# Designing a nanobody against CutA

The target is CutA, an archaeal divalent-cation tolerance protein.

Target sequence: MKPLLIYITASTKQEAEQISEILIKKKLASCVNILPEIQSHYIWNGKLQKEKEVLMLVKTFDAKYKQVESTIKKIHSYETPCIVAIPIIKGNEAYLRWSKQCM

Starting nanobody: QVQLQESGGGLVQAGESLRLSCAASGGTSRIFRMGWFRQAPGKEREFVASIIVSIGDTYAMDFVKGRFTISRDNSKNTLYLQMNSLKPEDTAVYYCAALARPPGLPPHGSKEYWGQGTQVTVSS

In silico complex, binder last:
């Protein structure tokens, strides 16, 4: 199993905390980091937007990705939430071993 | 524009019950989630419980599980918080909140709306 870092944005801290708790309790993630305020810049309807969001970093493995995505989509307030996976190509082996054991 | 109006707060004795209501109006078909927060004097606002409108799934903090029940009447667009076995520690202003997708938002966005709050005071 390859370790993944899943990058997810959410609207509020409470949304992120609910998603995090569900993922951990279902053993779909070993740890979730929540950054309570980020600023997102993008073009929408021809105008630059600068919106506040919450960032989640989900520590998991490739075998869990589809379940993570489907779980988030059921409870996420966005129509099309940002859910993207980043492969962890190297890491502290003891940490990664612990992470795998949580799932 | 979503508007939220709380009611049902008041003064009660420890061990008693209260039911809070939050009436929603304006664009209510676009509300994804409703919830309750509370803020005691000098403290930060804290999450209590929420419900996903379309599927009815609820989420509540451990400190209120077994005592507080969140529910919603879809026909009236009204959120409830049934508070049982109240403790002095539950004394706070209780706020209703809604997370909605009003027209014109990008597909990766939602907007939060707040009520004015209702005071709950629990005497020992």
């Amino acid at each position: 199993m390859k370790p993944l870092l899943i990058y997810i944005t959410a609207s509020t801290k409470q949304e992120a905390e609910q998603i995090s708790e569900i993922l951990i309790k279902k053993k779909l993630a070993s740890c979730v980091n929540i950054l309570p305020e980020i600023q997102s810049h993008y073009i929408w309807n021809g105008k630059l937007q600068k919106e506040k969001e919450v960032l989640m970093l989900v520590k998991t493995f490739d075998a869990k990705y589809k379940q993570v995505e489907s779980t988030i989509k059921k409870i996420h307030s966005y129509e099309t939430p940002c859910i993207v996976a980043i492969p962890i190509i190297k890491g502290n082996e003891a940490y990664l071993r612990w992470s795998k054991q949580c799932m | 524009q979503v508007q939220l109006q709380e009611s049902g707060g008041g003064l009660v004795q420890a061990g008693e019950s209260l039911r809070l209501s939050c009436a929603a109006s304006g664009g209510t078909s676009r509300i994804f989630r409703m919830g309750w927060f509370r803020q005691a004097p000098g403290k930060e606002r804290e999450f209590v419980a929420s419900i996903i409108v379309s599927i009815g799934d609820t989420y509540a903090m451990d400190f209120v599980k077994g005592r507080f029940t969140i529910s919603r009447d879809n026909s009236k667009n009204t959120l409830y918080l049934q508070m049982n076995s109240l403790k002095p520690e539950d004394t706070a202003v209780y706020y209703c909140a809604a997370l909605a997708r009003p027209p014109g938002l990008p597909p990766h966005g939602s907007k939060e709306y707040w009520g004015q709050g209702t005071q709950v005071t629990v005497s020992s």

The site combines helical residues (Q14 to I22, K74, I75), loops (S11, T12, H76 to T80) and strand residues including Y42 and W44. Numbering is sequential along each chain, not an antibody scheme.

All structures and binding effects here are model predictions, and experiments might disagree. Each round makes replacements in the nanobody and compares the result with the parent sequence, the best design so far.

## Round 1: E112T

Problem: The E112T variant and the parent sequence bind about equally. True or false?

Solution: False; predicted binding is far worse. E112, in CDR3, only grazes the target's T12 and Q14, yet with threonine the complex cannot be placed reliably. Such light contact does not explain the loss.

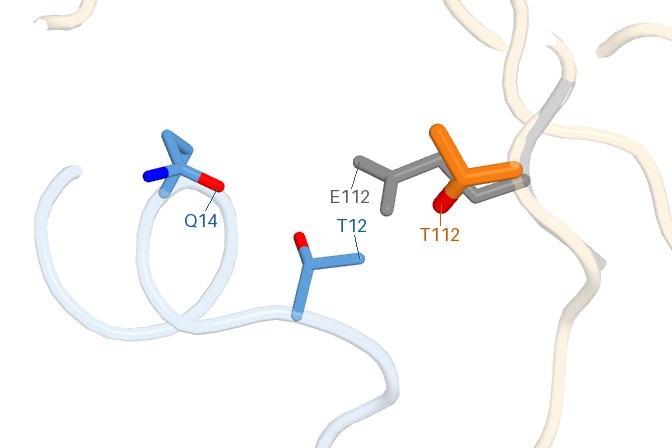
E112T overlaid on the parent's pose near target T12 and Q14, with the old side chain gray, the new one orange and target residues blue. The close-ups each come from a single predicted structure, whose polar contacts are dashed; the text counts only contacts that most of the models share.

## Round 2: R33K+I55L+E112M

Problem: Pick the word for this variant's binding: stronger or weaker?

Solution: Much weaker, by prediction, with no dependable binding geometry. In the parent, CDR1's R33 forms a salt bridge with target E15 and hydrogen bonds to Q18 and the I75 backbone, which lysine may not reproduce. CDR2's I55 only brushes target K74. Position 112 changes again too, so blame cannot be assigned.

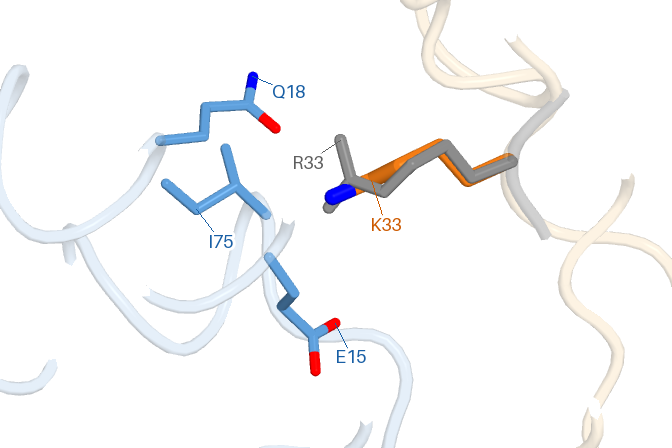
R33K overlaid on the parent's pose beside target E15, Q18 and I75.

## Round 3: E112H

Problem: Would the E112H variant lose grip on the target?

Solution: Yes, its modelled grip loosens greatly, and its position is uncertain. Every variant lacking E112 has fared badly. The glutamate may support the CDR3 conformation or supply a useful charge, though its contacts establish neither.

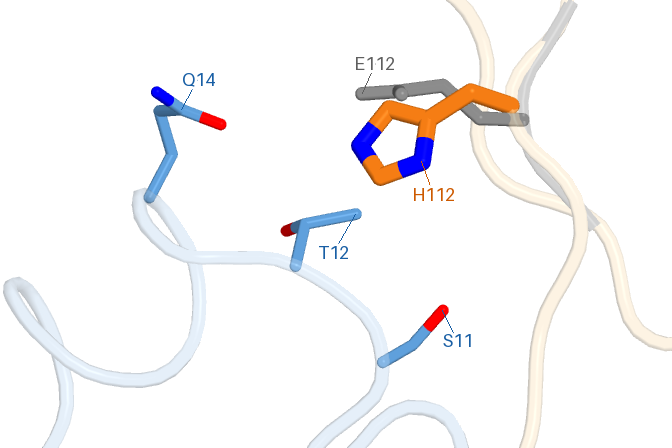
E112H overlaid on the parent's pose near target S11, T12 and Q14.

## Round 4: F32M

Problem: Is F32M an upgrade?

Solution: Yes, a predicted upgrade. In CDR1, F32 lies against target I75, H76 and S77, whereas methionine touches only S77. Binder R33 loses its links to E15's charge and I75's backbone, but CDR2 engages: S54 hydrogen-bonds to the target's K74 backbone, I55 meets I75, and D57's backbone bonds to Q18. Binder K65 also leaves the like-charged target K25. The flexible methionine probably lets the nanobody reseat. F32M is carried forward.

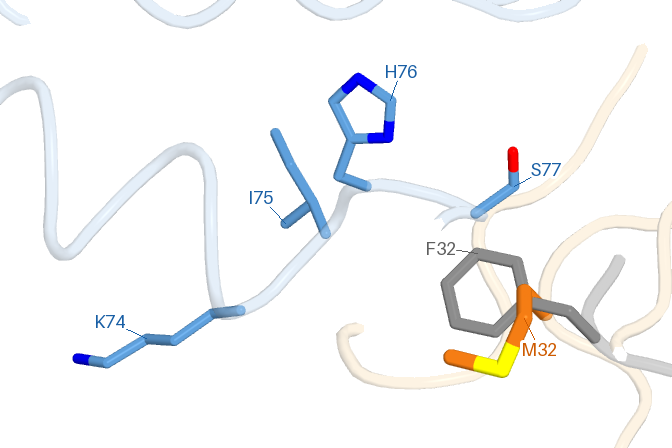
F32M beside target K74, I75, H76 and S77.

## Round 5: R33F

Problem: The R33F variant and the parent sequence bind about equally. True or false?

Solution: False; the variant is predicted to bind better. Phenylalanine gives up arginine's hydrogen bond to target Q18, keeps contact with E15 and Q18, and adds S77. With the salt bridge already gone, a ring plausibly fills this space better than a partly buried charge. R33F joins the parent sequence.

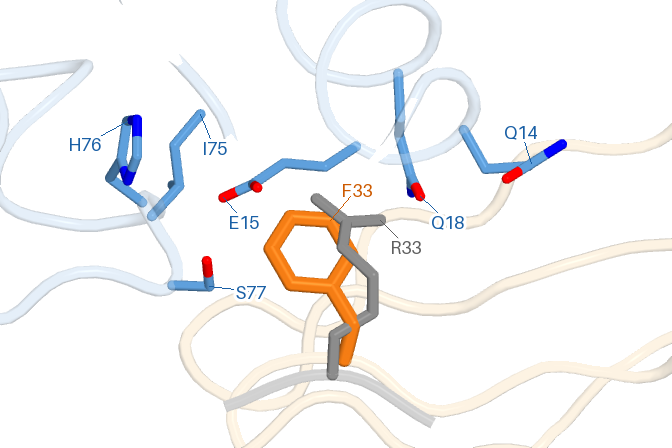
R33F among target E15, Q18, I75 and S77.

## Round 6: S54K

Problem: Is this variant's binding stronger or weaker?

Solution: Neither; it is computed to be about equal. CDR2's S54 hydrogen-bonds to the target's K74 backbone, while lysine rests against that residue instead. The exchange seems even, and the parent sequence stays.

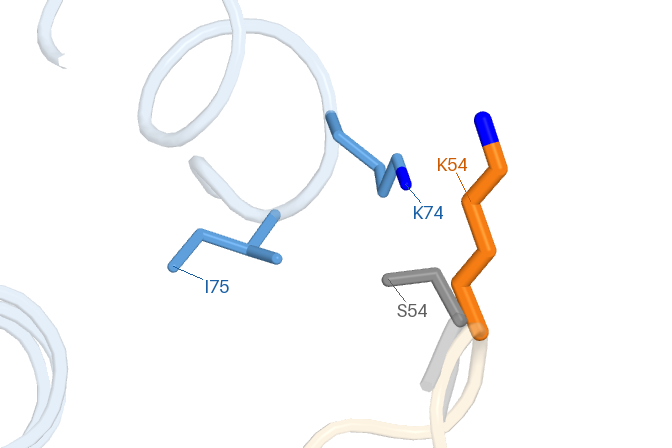
S54K next to target K74 and I75.

## Round 7: M32V+G104L+P107R

Problem: Would this variant lose grip on the target?

Solution: Yes, its grip is expected to loosen. V32 still touches target S77. In CDR3, L104 loses glycine's backbone hydrogen bond to target W44. R107 keeps the backbone bonds to E79 and T80 and gains a salt bridge with E79, but gives up proline's contact with W44. Losing hold of the tryptophan may outweigh the new charge pair, although no replacement is tested alone.

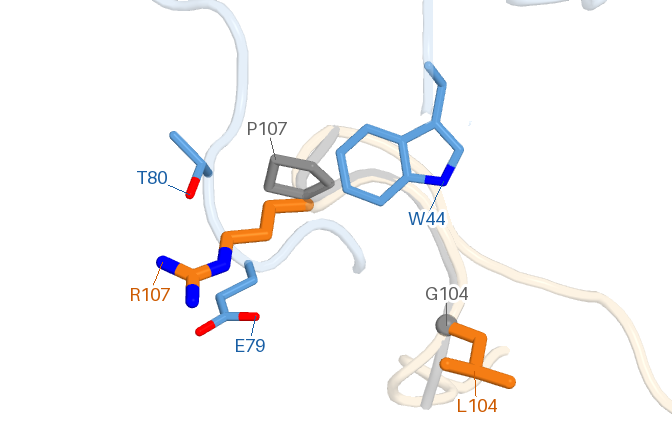
P107R and G104L near target W44, E79 and T80.

## Round 8: L99F+L105Y+P107F

Problem: Is this combination an upgrade?

Solution: No, a large predicted downgrade. CDR3's L99 nestles among target S11, T12, E15 and S77, but phenylalanine retains only T12. Y105 and F107 both touch target W44, yet position 107 loses its backbone bonds to E79 and T80. Binder P106 gains a backbone bond to E79 and R30 a salt bridge, while contacts with target Y42 and Y78 disappear. Together, the three rings probably displace the loop.

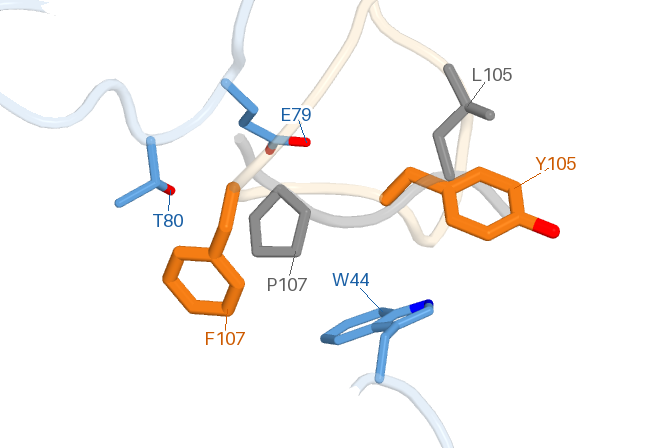
P107F and L105Y near target W44, E79 and T80.

## Round 9: F33Y+S54K+L105F

Problem: This variant and the parent sequence bind about equally. True or false?

Solution: False; modelled binding is better. Y33 keeps target E15 and S77, drops Q18 and hydrogen-bonds to the I75 backbone, presumably through its hydroxyl. K54 again leans on target K74, F105 skims W44 as leucine did, and binder H108 loses target Y78. S54K alone made little difference, so the tyrosine bond is a plausible cause, though not an isolated one. All three replacements are carried forward.

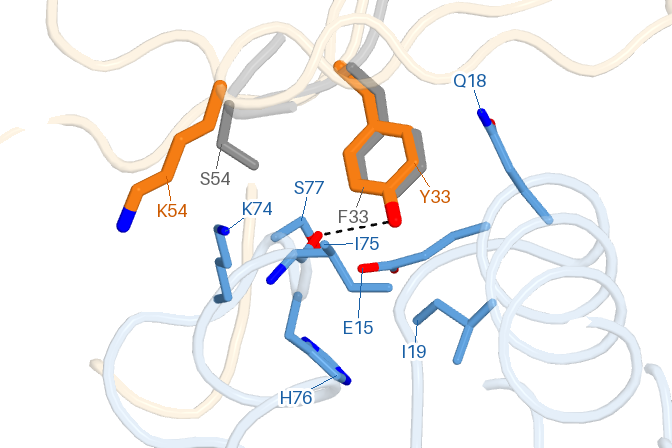
F33Y and S54K near target E15, K74, I75 and S77.

## Round 10: H108Y

Problem: Is this variant's binding stronger or weaker?

Solution: Neither; the prediction is about equal. CDR3's H108 contacts target Y42, and the larger tyrosine also reaches W44 and T80. The extra contact brings no clear benefit, so histidine stays.

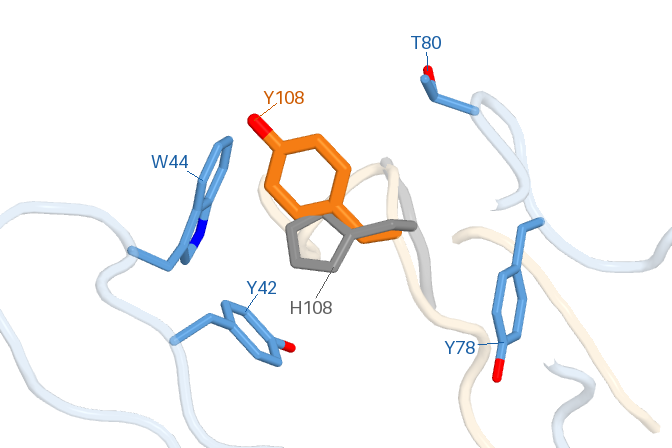
H108Y beside target Y42, W44, Y78 and T80.

## Round 11: Y59D

Problem: Would the Y59D variant lose grip on the target?

Solution: Yes, its computed grip loosens. CDR2's Y59 lies across target E17, Q18 and E21 and hydrogen-bonds to E17. Aspartate keeps only Q18 and puts a negative charge near E21. Lost coverage and repulsion likely both count against it.

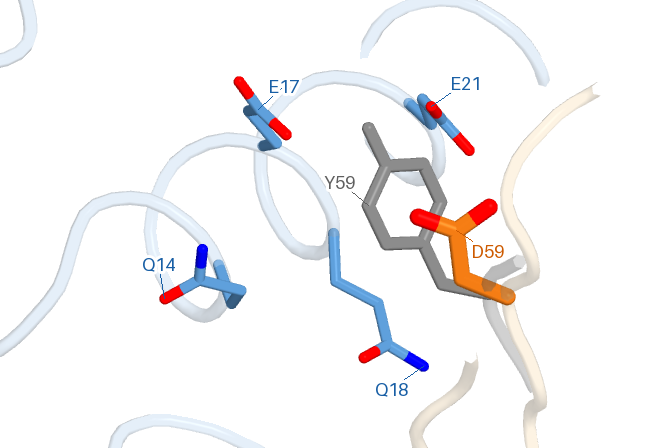
Y59D facing target E17, Q18 and E21.

## Round 12: I52Y

Problem: Is I52Y an upgrade?

Solution: No, a steep downgrade in predicted binding. CDR2's I52 sits between target Q18 and I75, and tyrosine keeps only I75. Binder K54 and I55 also lose their contacts with the target's K74 and I75, suggesting that the bulky ring pushes CDR2 away.

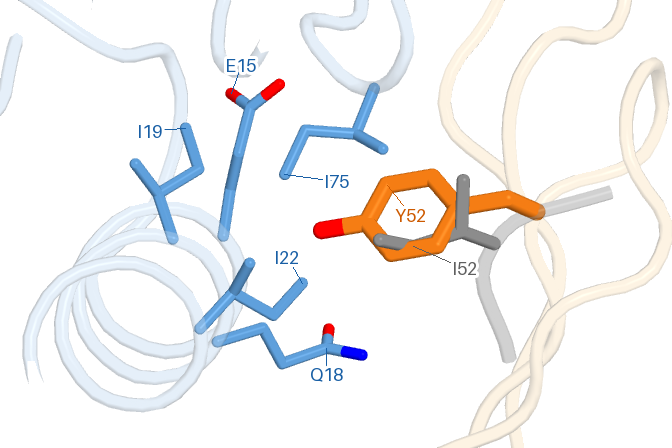
I52Y among target Q18, I19, I22 and I75.

## Round 13: S50G

Problem: The S50G variant and the parent sequence bind about equally. True or false?

Solution: False; the variant is expected to bind worse. Glycine removes the CDR2 serine's hydrogen bond to target Q18, and binder I52 and D57 lose their hold on Q18 too. The small hydroxyl appears to organize a wider network.

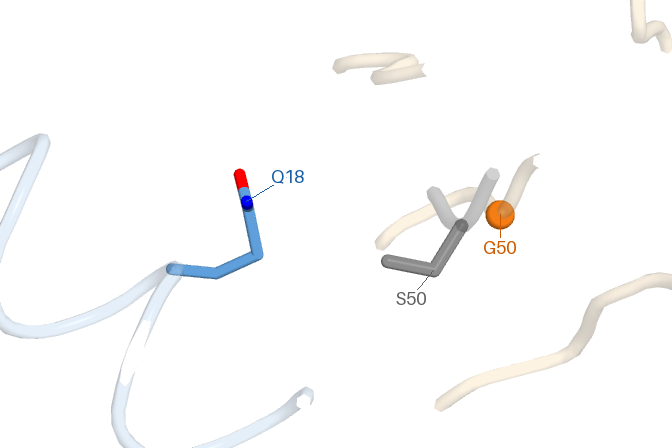
S50G beside target Q18.

## Round 14: Y59E+G109P+S110I

Problem: Is this variant's binding stronger or weaker?

Solution: Far weaker, as modelled, with no trustworthy placement on the target. E59 would face the target's acidic E17 and E21. In CDR3, isoleucine cannot make S110's side-chain hydrogen bonds to target S11 and S77, and proline restricts the backbone where G109 skirts S77 and Y78. Any of these could contribute.

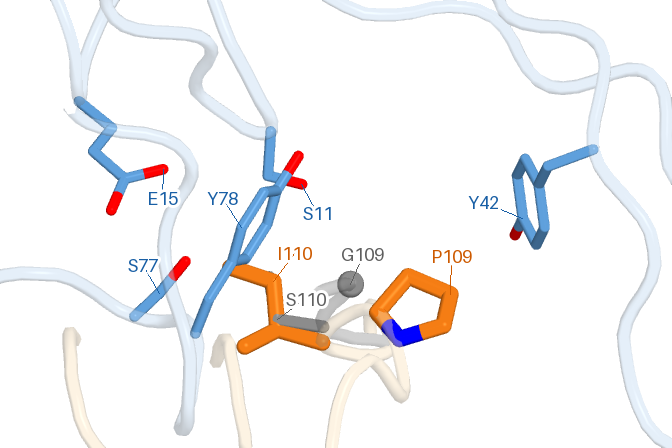
S110I and G109P overlaid on the parent's pose near target S11, S77 and Y78.

## Round 15: P106V

Problem: Would the P106V variant lose grip on the target?

Solution: No, its predicted grip stays about the same. Valine keeps the CDR3 proline's contact with target W44 and adds Y42, while binder E112 slips off target T12. Either small nonpolar residue seems to fit, and proline stays.

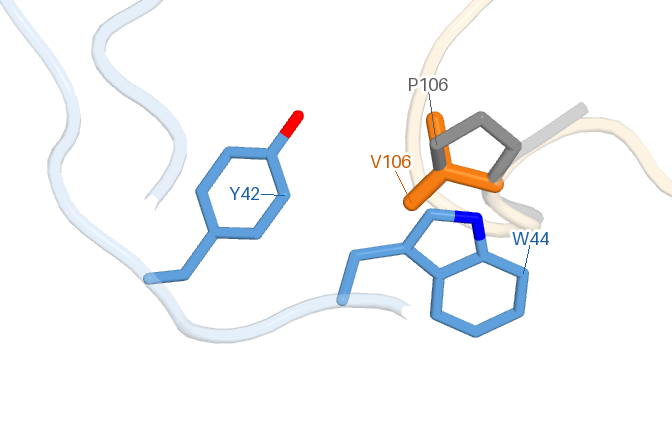
P106V against target Y42 and W44.

## Round 16: I51L

Problem: Is I51L an upgrade?

Solution: No, more of a sidegrade in the model. Both side chains at this CDR2 position make only glancing contact with target Q18, so the swap probably changes little. The parent sequence is kept.

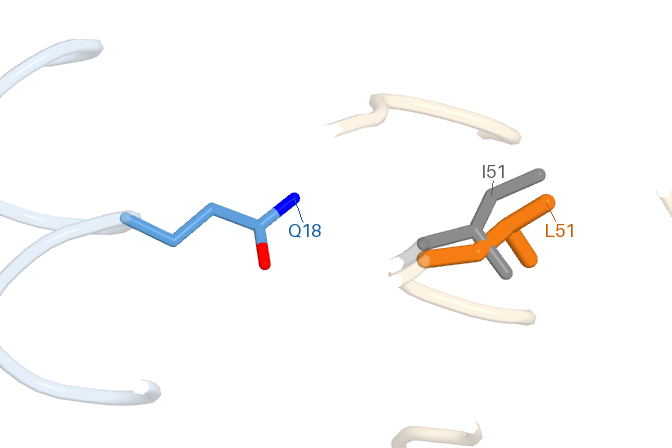
I51L near target Q18.

## The resulting design

The best design is the round 9 variant, which differs from the start by F32M+R33Y+S54K+L105F. It is predicted to bind far better, with a confidently modelled interface.

Final sequence: QVQLQESGGGLVQAGESLRLSCAASGGTSRIMYMGWFRQAPGKEREFVASIIVKIGDTYAMDFVKGRFTISRDNSKNTLYLQMNSLKPEDTAVYYCAALARPPGFPPHGSKEYWGQGTQVTVSS

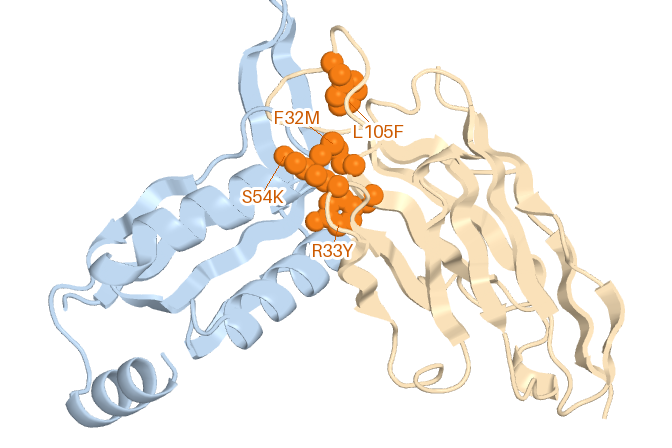
The whole final complex, with the target pale blue, the nanobody pale orange and side chains that differ from the start as orange spheres.

## What this target wants

Along the target's helices, the predictions favor a network around Q18, made by the binder's small polar S50, compact hydrophobic I52 and hydrogen-bonding D57. They favor tyrosine at binder position 59 over the acidic E17 and E21, methionine rather than phenylalanine at 32, and an aromatic at 33, ideally perhaps one that can bond to the target's I75 backbone.

In CDR3, the favored designs keep L99 and S110 against the target's S11 and S77, R101 bonded to the H76 to Y78 backbone, and P107 on W44 with backbone bonds to E79 and T80. The evidence for L99, P107 and S110 comes only from combined replacements. Binder positions 51, 54, 106 and 108 tolerate the alternatives tried.

The predictions argue against an acid at 59, a bulky ring at 52, glycine at 50, several new rings in CDR3 at once, and replacing E112, however light its contact looks.